Q: What chemical problem does this site on an alphaproteobacterial response regulator receiver protein pose?

A: Its helices and loops expose hydrophobic side chains among aspartates, so a binder must cover a greasy surface while accommodating negative charge. Every structure, gain, loss and neutral effect here is a computational estimate, not a measurement.

Q: The target is: MPEPLERILYLEDVQAIADLAVMALEDIAGFQVRHADRGAKALASLDSFRPQLCLFDVMVPDMDGPETLRQIRATAGHAGMPAIFITAKAQAHEQEKYAHMDILGVIAKPFDPISLGDTIREMWAKAGLGA

The starting minibinder is: QSFNGGGKFKDLRELDKKMNKILKILDNLNKLYEDVKDNPDKDEEEAKILEEQISEYVELYRRIKRKYEEVEKQ

Predicted structure:
Amino acid sequence: MPEPLERILYLEDVQAIADLAVMALEDIAGFQVRHADRGAKALASLDSFRPQLCLFDVMVPDMDGPETLRQIRATAGHAGMPAIFITAKAQAHEQEKYAHMDILGVIAKPFDPISLGDTIREMWAKAGLGA
Amino acid sequence: QSFNGGGKFKDLRELDKKMNKILKILDNLNKLYEDVKDNPDKDEEEAKILEEQISEYVELYRRIKRKYEEVEKQ
């Protein structure tokens, strides 16, 4: 049975940006969100939170979003972890850079808080992961 | 005495909570925007993205305020 998307691991290093995204994802879209401000914290959350989807900012200090995803997928039981990257519009070149990473898609910043959840659910559904 | 019952006032309270949360978020975003603009090495693209993100949340606030006013008139 396809599984509805409920639990999102969100990687964003800037707290003010994280607060607005969490509001859009939890209060408007109804997801359960675990926010991590660094890749190492995202990795540490895997067993306790058991995310279904990684929503990762590309530009994060120390360990960026793509490298964090690679390490998550190298962890036992998470090899096929679904992911969406969220990035600035002016980085179209970086979108091509991530095409090989088998991600559900890329969401541009700035995002519309009303439609963010619908966009994520559409990407999830197109990947055949749920209803 | 139960006219306008708890349903309406609960709805108004929830909308008010969302409006207040958005105002706090906007306050923090404006501070971040000012910090980025005041940086001698400022990133013009970062500043533009923040300005646009603030605009999206101002619009969200306006939509929730309109909903609040609609419920209030019921």

Following R63->W, how does the binder compare with this starting reference?

A: It is predicted to bind far worse. R63, on the binder's second helix, rests against target I114. With tryptophan, no reliable pose emerges, so contacts cannot explain the loss.

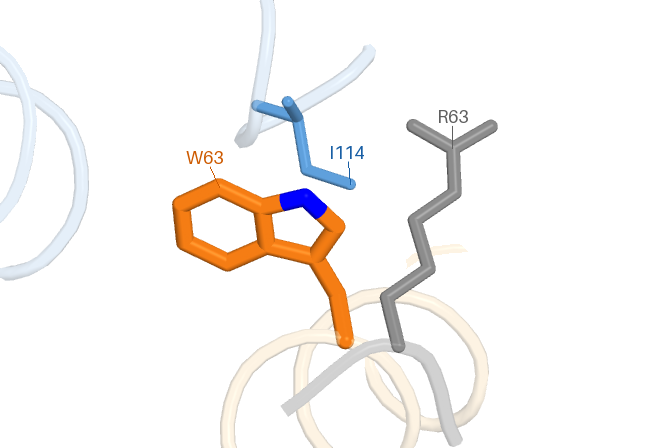
R63->W beside target I114, with the old side chain gray, the new one orange and target residues blue. In every panel, a dashed line is a polar contact in that particular model; the text goes by what most predictions agree on, which may be fewer bonds.

Q: Does Y57->F disrupt association with the target?

A: Yes, predicted association suffers. Y57, on the second helix, touches target L20, F111 and P113 and hydrogen-bonds to the L20 backbone. Phenylalanine loses that bond and the F111 contact, and binder L32 leaves target I17. The hydroxyl probably helps seat the ring.

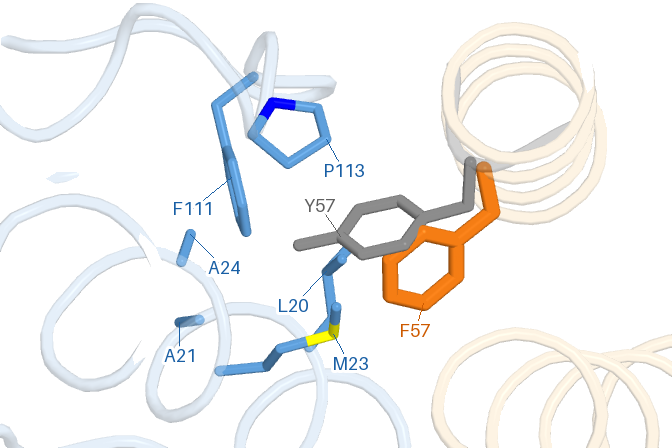
Y57->F among target L20, F111 and P113.

Q: Assume I22->M/L32->M/Y57->I/R63->I is introduced. Is binding predicted to drop?

A: Yes, it is predicted to drop. In the reference, first-helix I22 and L32 meet target M23 and I17. The variant has no dependable pose. Isoleucine cannot supply Y57's hydrogen bond, but any of the changes could contribute.

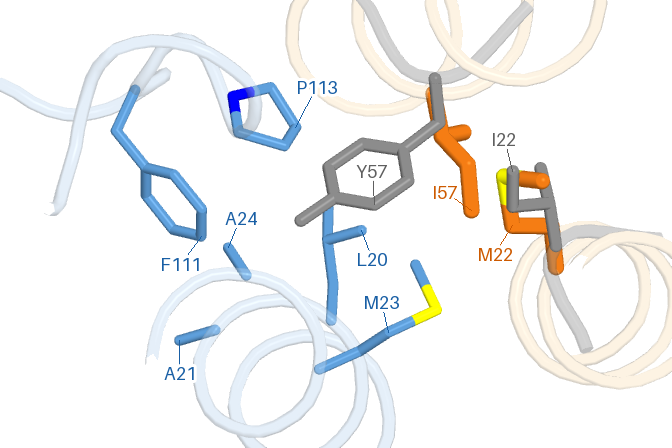
Y57->I/I22->M with target L20, M23 and P113.

Q: Is L32->A/Q53->L likely to strengthen binding?

A: No, it probably weakens it greatly, and the pose becomes uncertain. Second-helix Q53 lies against target L20, P110 and F111 and hydrogen-bonds to the F111 backbone. Leucine cannot make that bond, and alanine has less reach toward target I17. Either could matter.

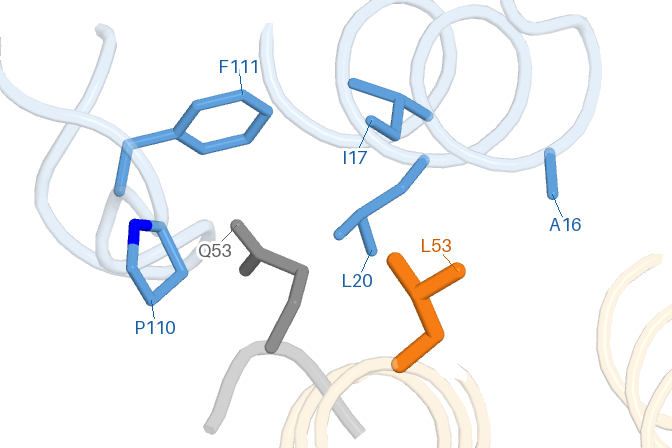
Q53->L near target L20, P110 and F111.

Q: How does I22->V compare with the reference?

A: It is expected to bind worse. Valine is one carbon smaller and may cover target M23 less well, though there is no trustworthy pose to confirm this.

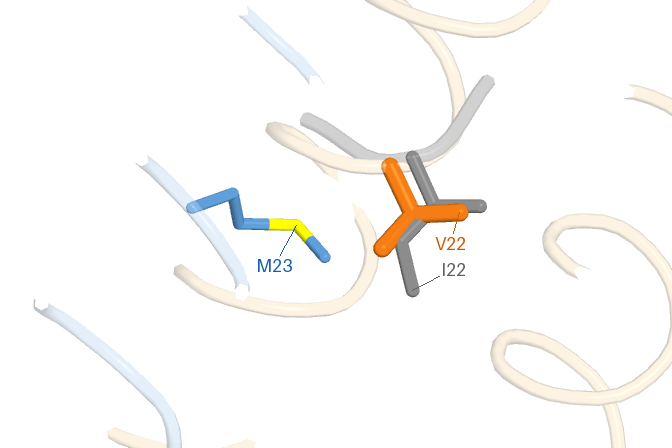
I22->V beside target M23.

Q: Does K18->Y disrupt association?

A: Yes, modelled association is disrupted. First-helix K18 only grazes target M23 and D27, and the variant cannot be placed reliably. Losing a positive charge near the aspartate is one possible cause.

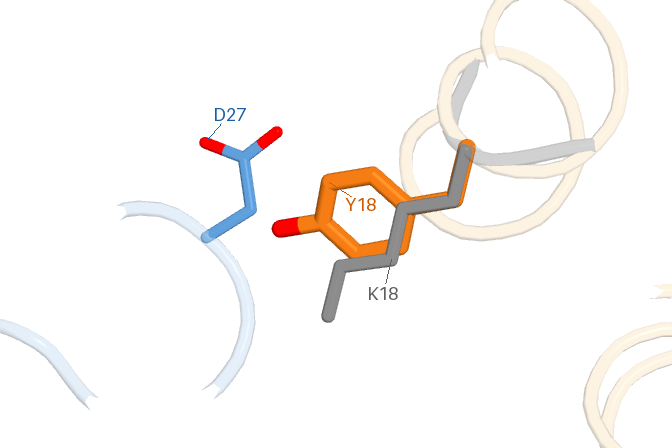
K18->Y near target D27, with the variant overlaid on the earlier pose.

Q: With M19->L, is binding predicted to drop?

A: No, it's predicted to rise, and this variant becomes the reference. Neither side chain at this first-helix position touches the target consistently, so contacts do not explain the gain.

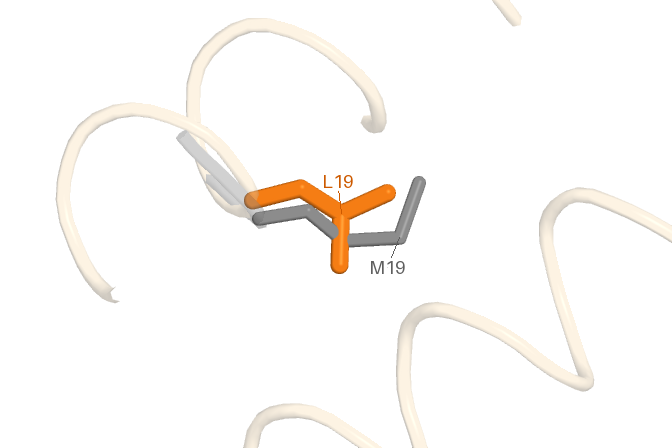
M19->L, with no target residue close enough to draw.

Q: Is I64->Y likely to strengthen binding?

A: Yes, likely, and it joins L19 in the reference. I64, on the second helix, has no lasting target contact, whereas tyrosine reaches target I28. The longer side chain plausibly covers more of the hydrophobic patch.

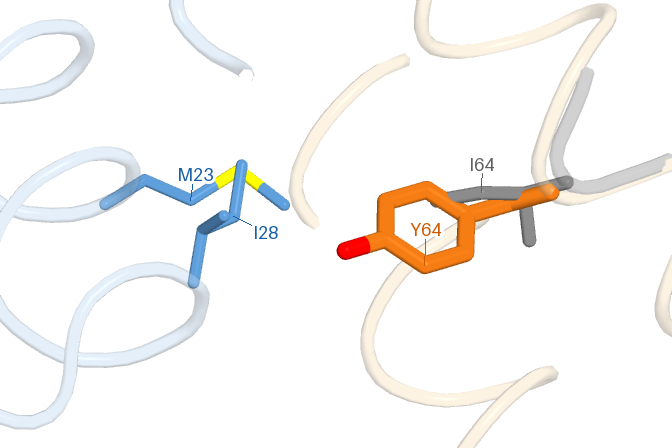
I64->Y with target M23 and I28.

Q: Following Y57->N, how does the binder compare?

A: Its predicted binding is far worse. Asparagine still touches target L20 but loses the backbone bond and target P113. Binder L29 and L32 lose target L20 and I17 respectively, although binder L50 gains I17. Taken with phenylalanine, this suggests that both ring and hydroxyl matter.

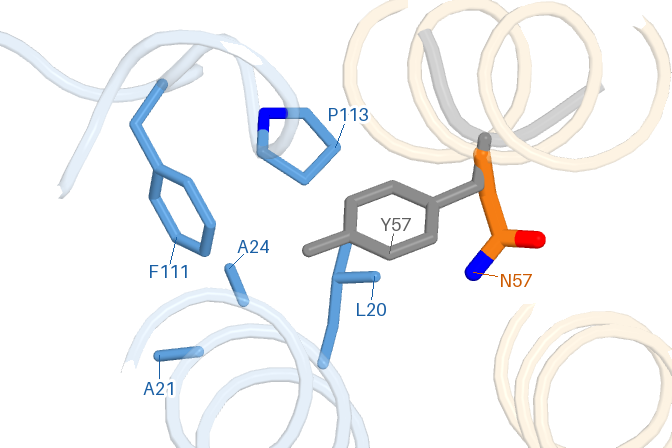
Y57->N among target L20, F111 and P113.

Q: Does L29->F/Q53->M disrupt association?

A: Yes, severely, in the prediction. First-helix L29 normally covers target A16 and L20, while binder Q53 bonds to the target F111 backbone. The variant adopts another pose, where neither new residue holds a contact. Added bulk, the missing bond or both may be responsible.

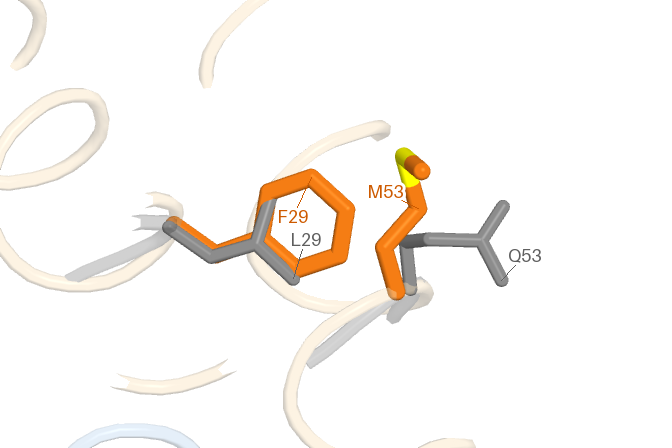
Q53->M/L29->F, with the old binder overlaid on the new pose and no target residue close enough to draw.

Q: Suppose Q1->N/G7->E/Q53->L/V58->I is introduced. Is binding predicted to drop?

A: Yes, it is predicted to drop sharply. Binder loop positions 1 and 7 make no stable contact before or after. In a different pose, L53 loses glutamine's contacts, while second-helix position 58, previously unengaged, meets target D19, L20 and M23. Losing Q53 is again a suspect, though not isolated.

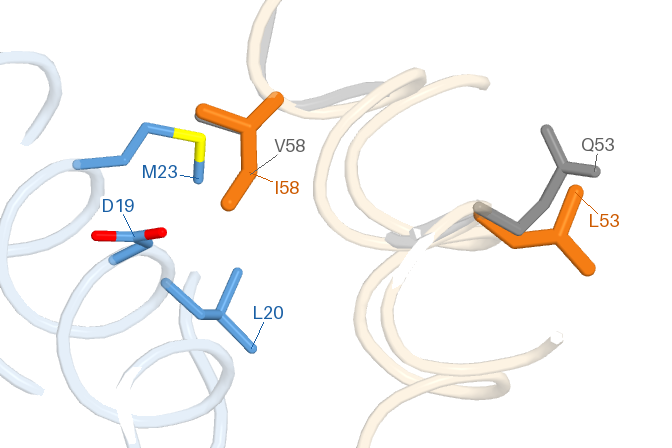
Q53->L/V58->I with target D19, L20 and M23, the old binder overlaid on the new pose.

Q: Is K18->T likely to strengthen binding?

A: No, it probably weakens it greatly. In this reference K18 leans on target M23. Threonine only brushes target L20, M23 and P113 in an altered pose. As with tyrosine, the long, positively charged side chain seems to be missed.

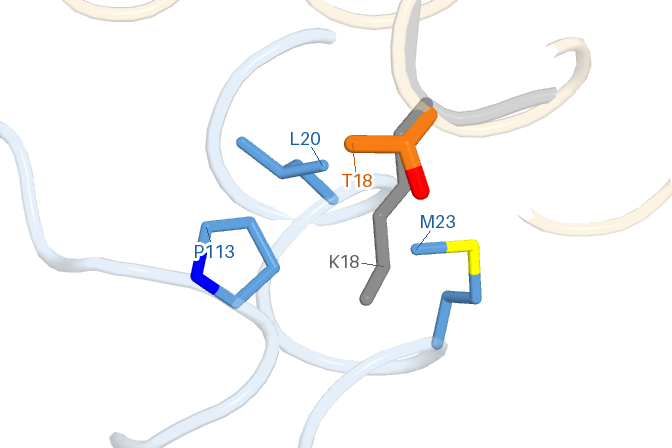
K18->T with target L20, M23 and P113, the old binder overlaid on the new pose.

Q: How does I25->L/I49->Y/L50->V/Y64->W compare with the reference?

A: It is computed to bind worse. First-helix position 25 keeps target D19, L20 and M23, and second-helix position 49 keeps target A88 and K109. Position 50 loses a faint touch on target I17, while W64 adds target M23 to I28. Elsewhere, target A16 passes from binder L29 to L32, and binder Y57 gains target M23 and F111. These contacts offer no clear reason for the decline.

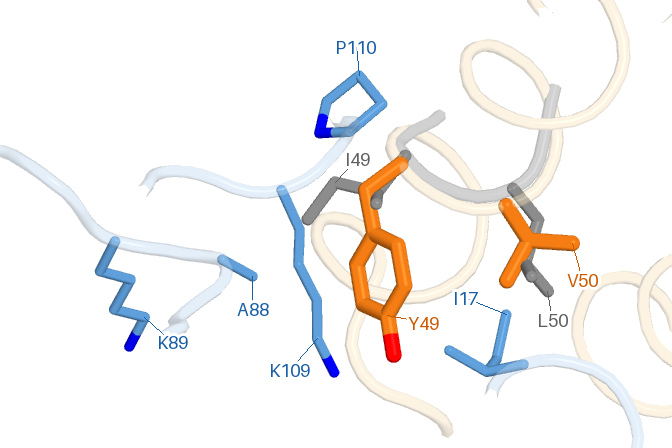
I49->Y/L50->V near target I17, A88 and K109.

Q: Does E56->Q/R63->W disrupt association?

A: No, predicted association is promoted, and both changes enter the reference. Second-helix E56 sits near target D112, like charge against like. Neutral glutamine presumably relieves that repulsion, and it touches target L20 and P113 and bonds to the F111 backbone. W63 spans target D27, I28 and I114.

The pose shifts: the salt bridge to target D27 passes from binder K21 to K18, and Y57 adds packing and a backbone bond with target A16. Binder K21 and I25 release target M23 and L20 respectively. Since R63->W alone fares so poorly in the starting design, its effect apparently depends on Q56, L19 or Y64.

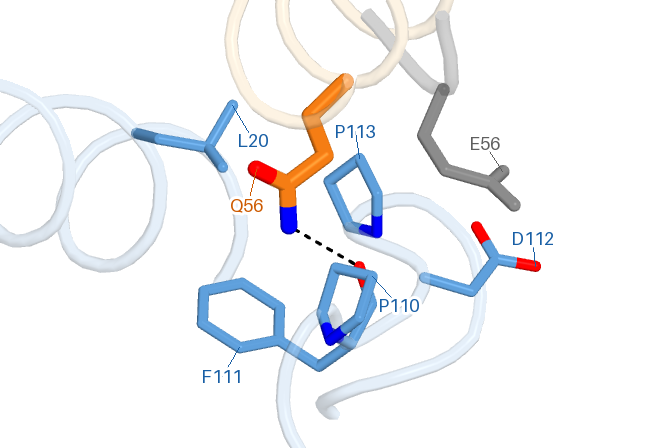
E56->Q near target F111, D112 and P113.

Q: Assume Q56->G comes next. Is binding predicted to drop?

A: No, it is predicted to stay about level, and the reference keeps Q56. Glycine loses the backbone bond and only skims target L20 and P113. Binder K21 and Q53 pick up target M23 and I17 respectively, while W63 leaves target D27. Glutamine's bond therefore looks dispensable here.

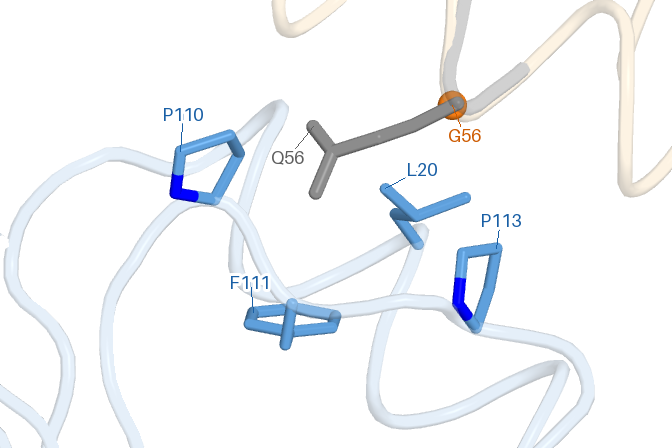
Q56->G with target L20, F111 and P113.

Q: Is E14->R/E52->D/Q56->G/E59->K likely to strengthen binding?

A: Yes, likely, making this the new reference. First-helix position 14, previously unengaged, now forms a salt bridge with target D27. On the second helix, K59 replaces a negative charge near target D112 and lies along target P113 and I114. D52 retains target P110, G56 makes little contact, and Q53 gains target I17. Since Q56->G alone is neutral, better charge matching is a reasonable explanation, though neither charge reversal is isolated.

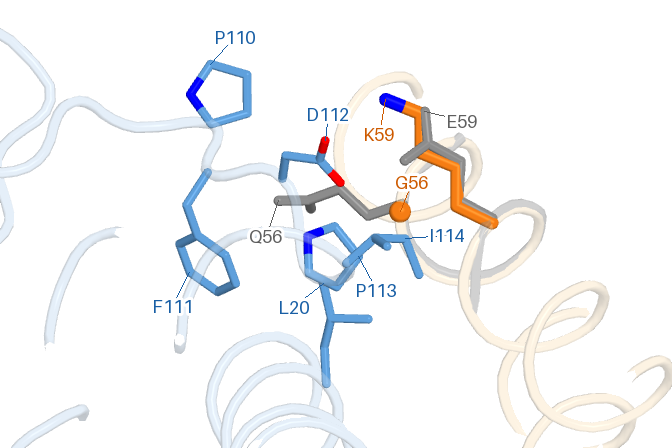
Q56->G/E59->K near target D112, P113 and I114.

Q: Following L60->I, how does the binder compare?

A: It is predicted to bind comparably, so L60 stays. This second-helix leucine covers target L20, M23 and A24. Isoleucine also reaches target I28 and P113 without evident benefit, suggesting that either hydrophobic shape serves.

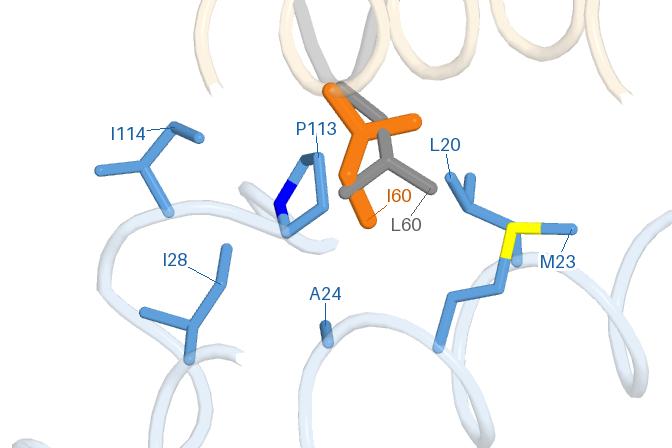
L60->I among target L20, M23, A24, I28 and P113.

Q: Does K42->R disrupt association?

A: No, modelled association is essentially unaffected, and K42 stays. This binder loop position keeps its charge, and neither residue engages the target steadily.

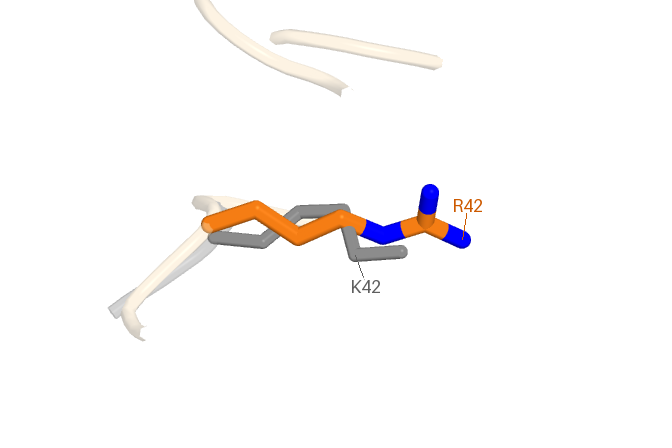
K42->R, with no target residue near enough to show.

Q: Which design is best overall?

A: The one carrying E14->R/M19->L/E52->D/E56->G/E59->K/R63->W/I64->Y, which is predicted to bind far better than the start and has a confidently modelled interface: QSFNGGGKFKDLRRLDKKLNKILKILDNLNKLYEDVKDNPDKDEEEAKILEDQISGYVKLYRWYKRKYEEVEKQ

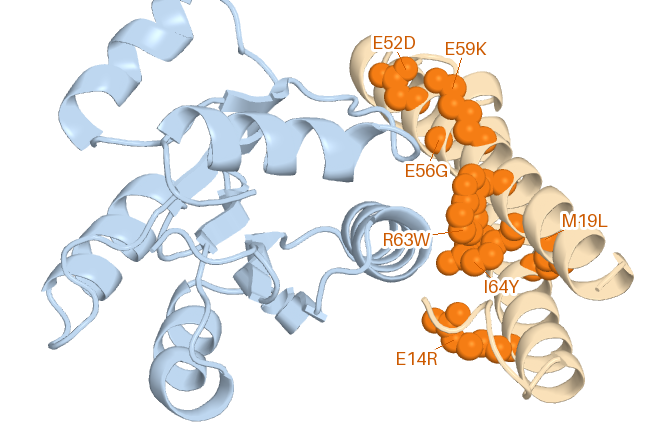
The final complex, with the target pale blue, the binder pale orange and side chains that differ from the start as orange spheres.

Q: What does this target want from a binder?

A: The predictions favor a hydrophobic center secured by hydrogen bonds. Binder Y57 bonds to the backbone of target A16 and L20, I22 covers target M23, and leucine or isoleucine at 60 covers target L20, M23 and A24. Aromatics extend the patch in the final design: W63 lies over target D27, I28 and I114, while Y64 now touches target M23 and hydrogen-bonds to D27.

Around that center, they favor positive side chains, with R14 and K18 pairing with target D27 and K59 lying along target P113 and I114. Binder D52 and Q53 meet target P110 and I17 respectively, and leucine is preferred at binder position 19 for reasons the contacts leave open.

The predictions argue against replacing Y57 or K18, or shortening I22. On the less direct evidence of combined changes, they also favor keeping Q53 and avoiding acidic side chains at 56 and 59, near target D112.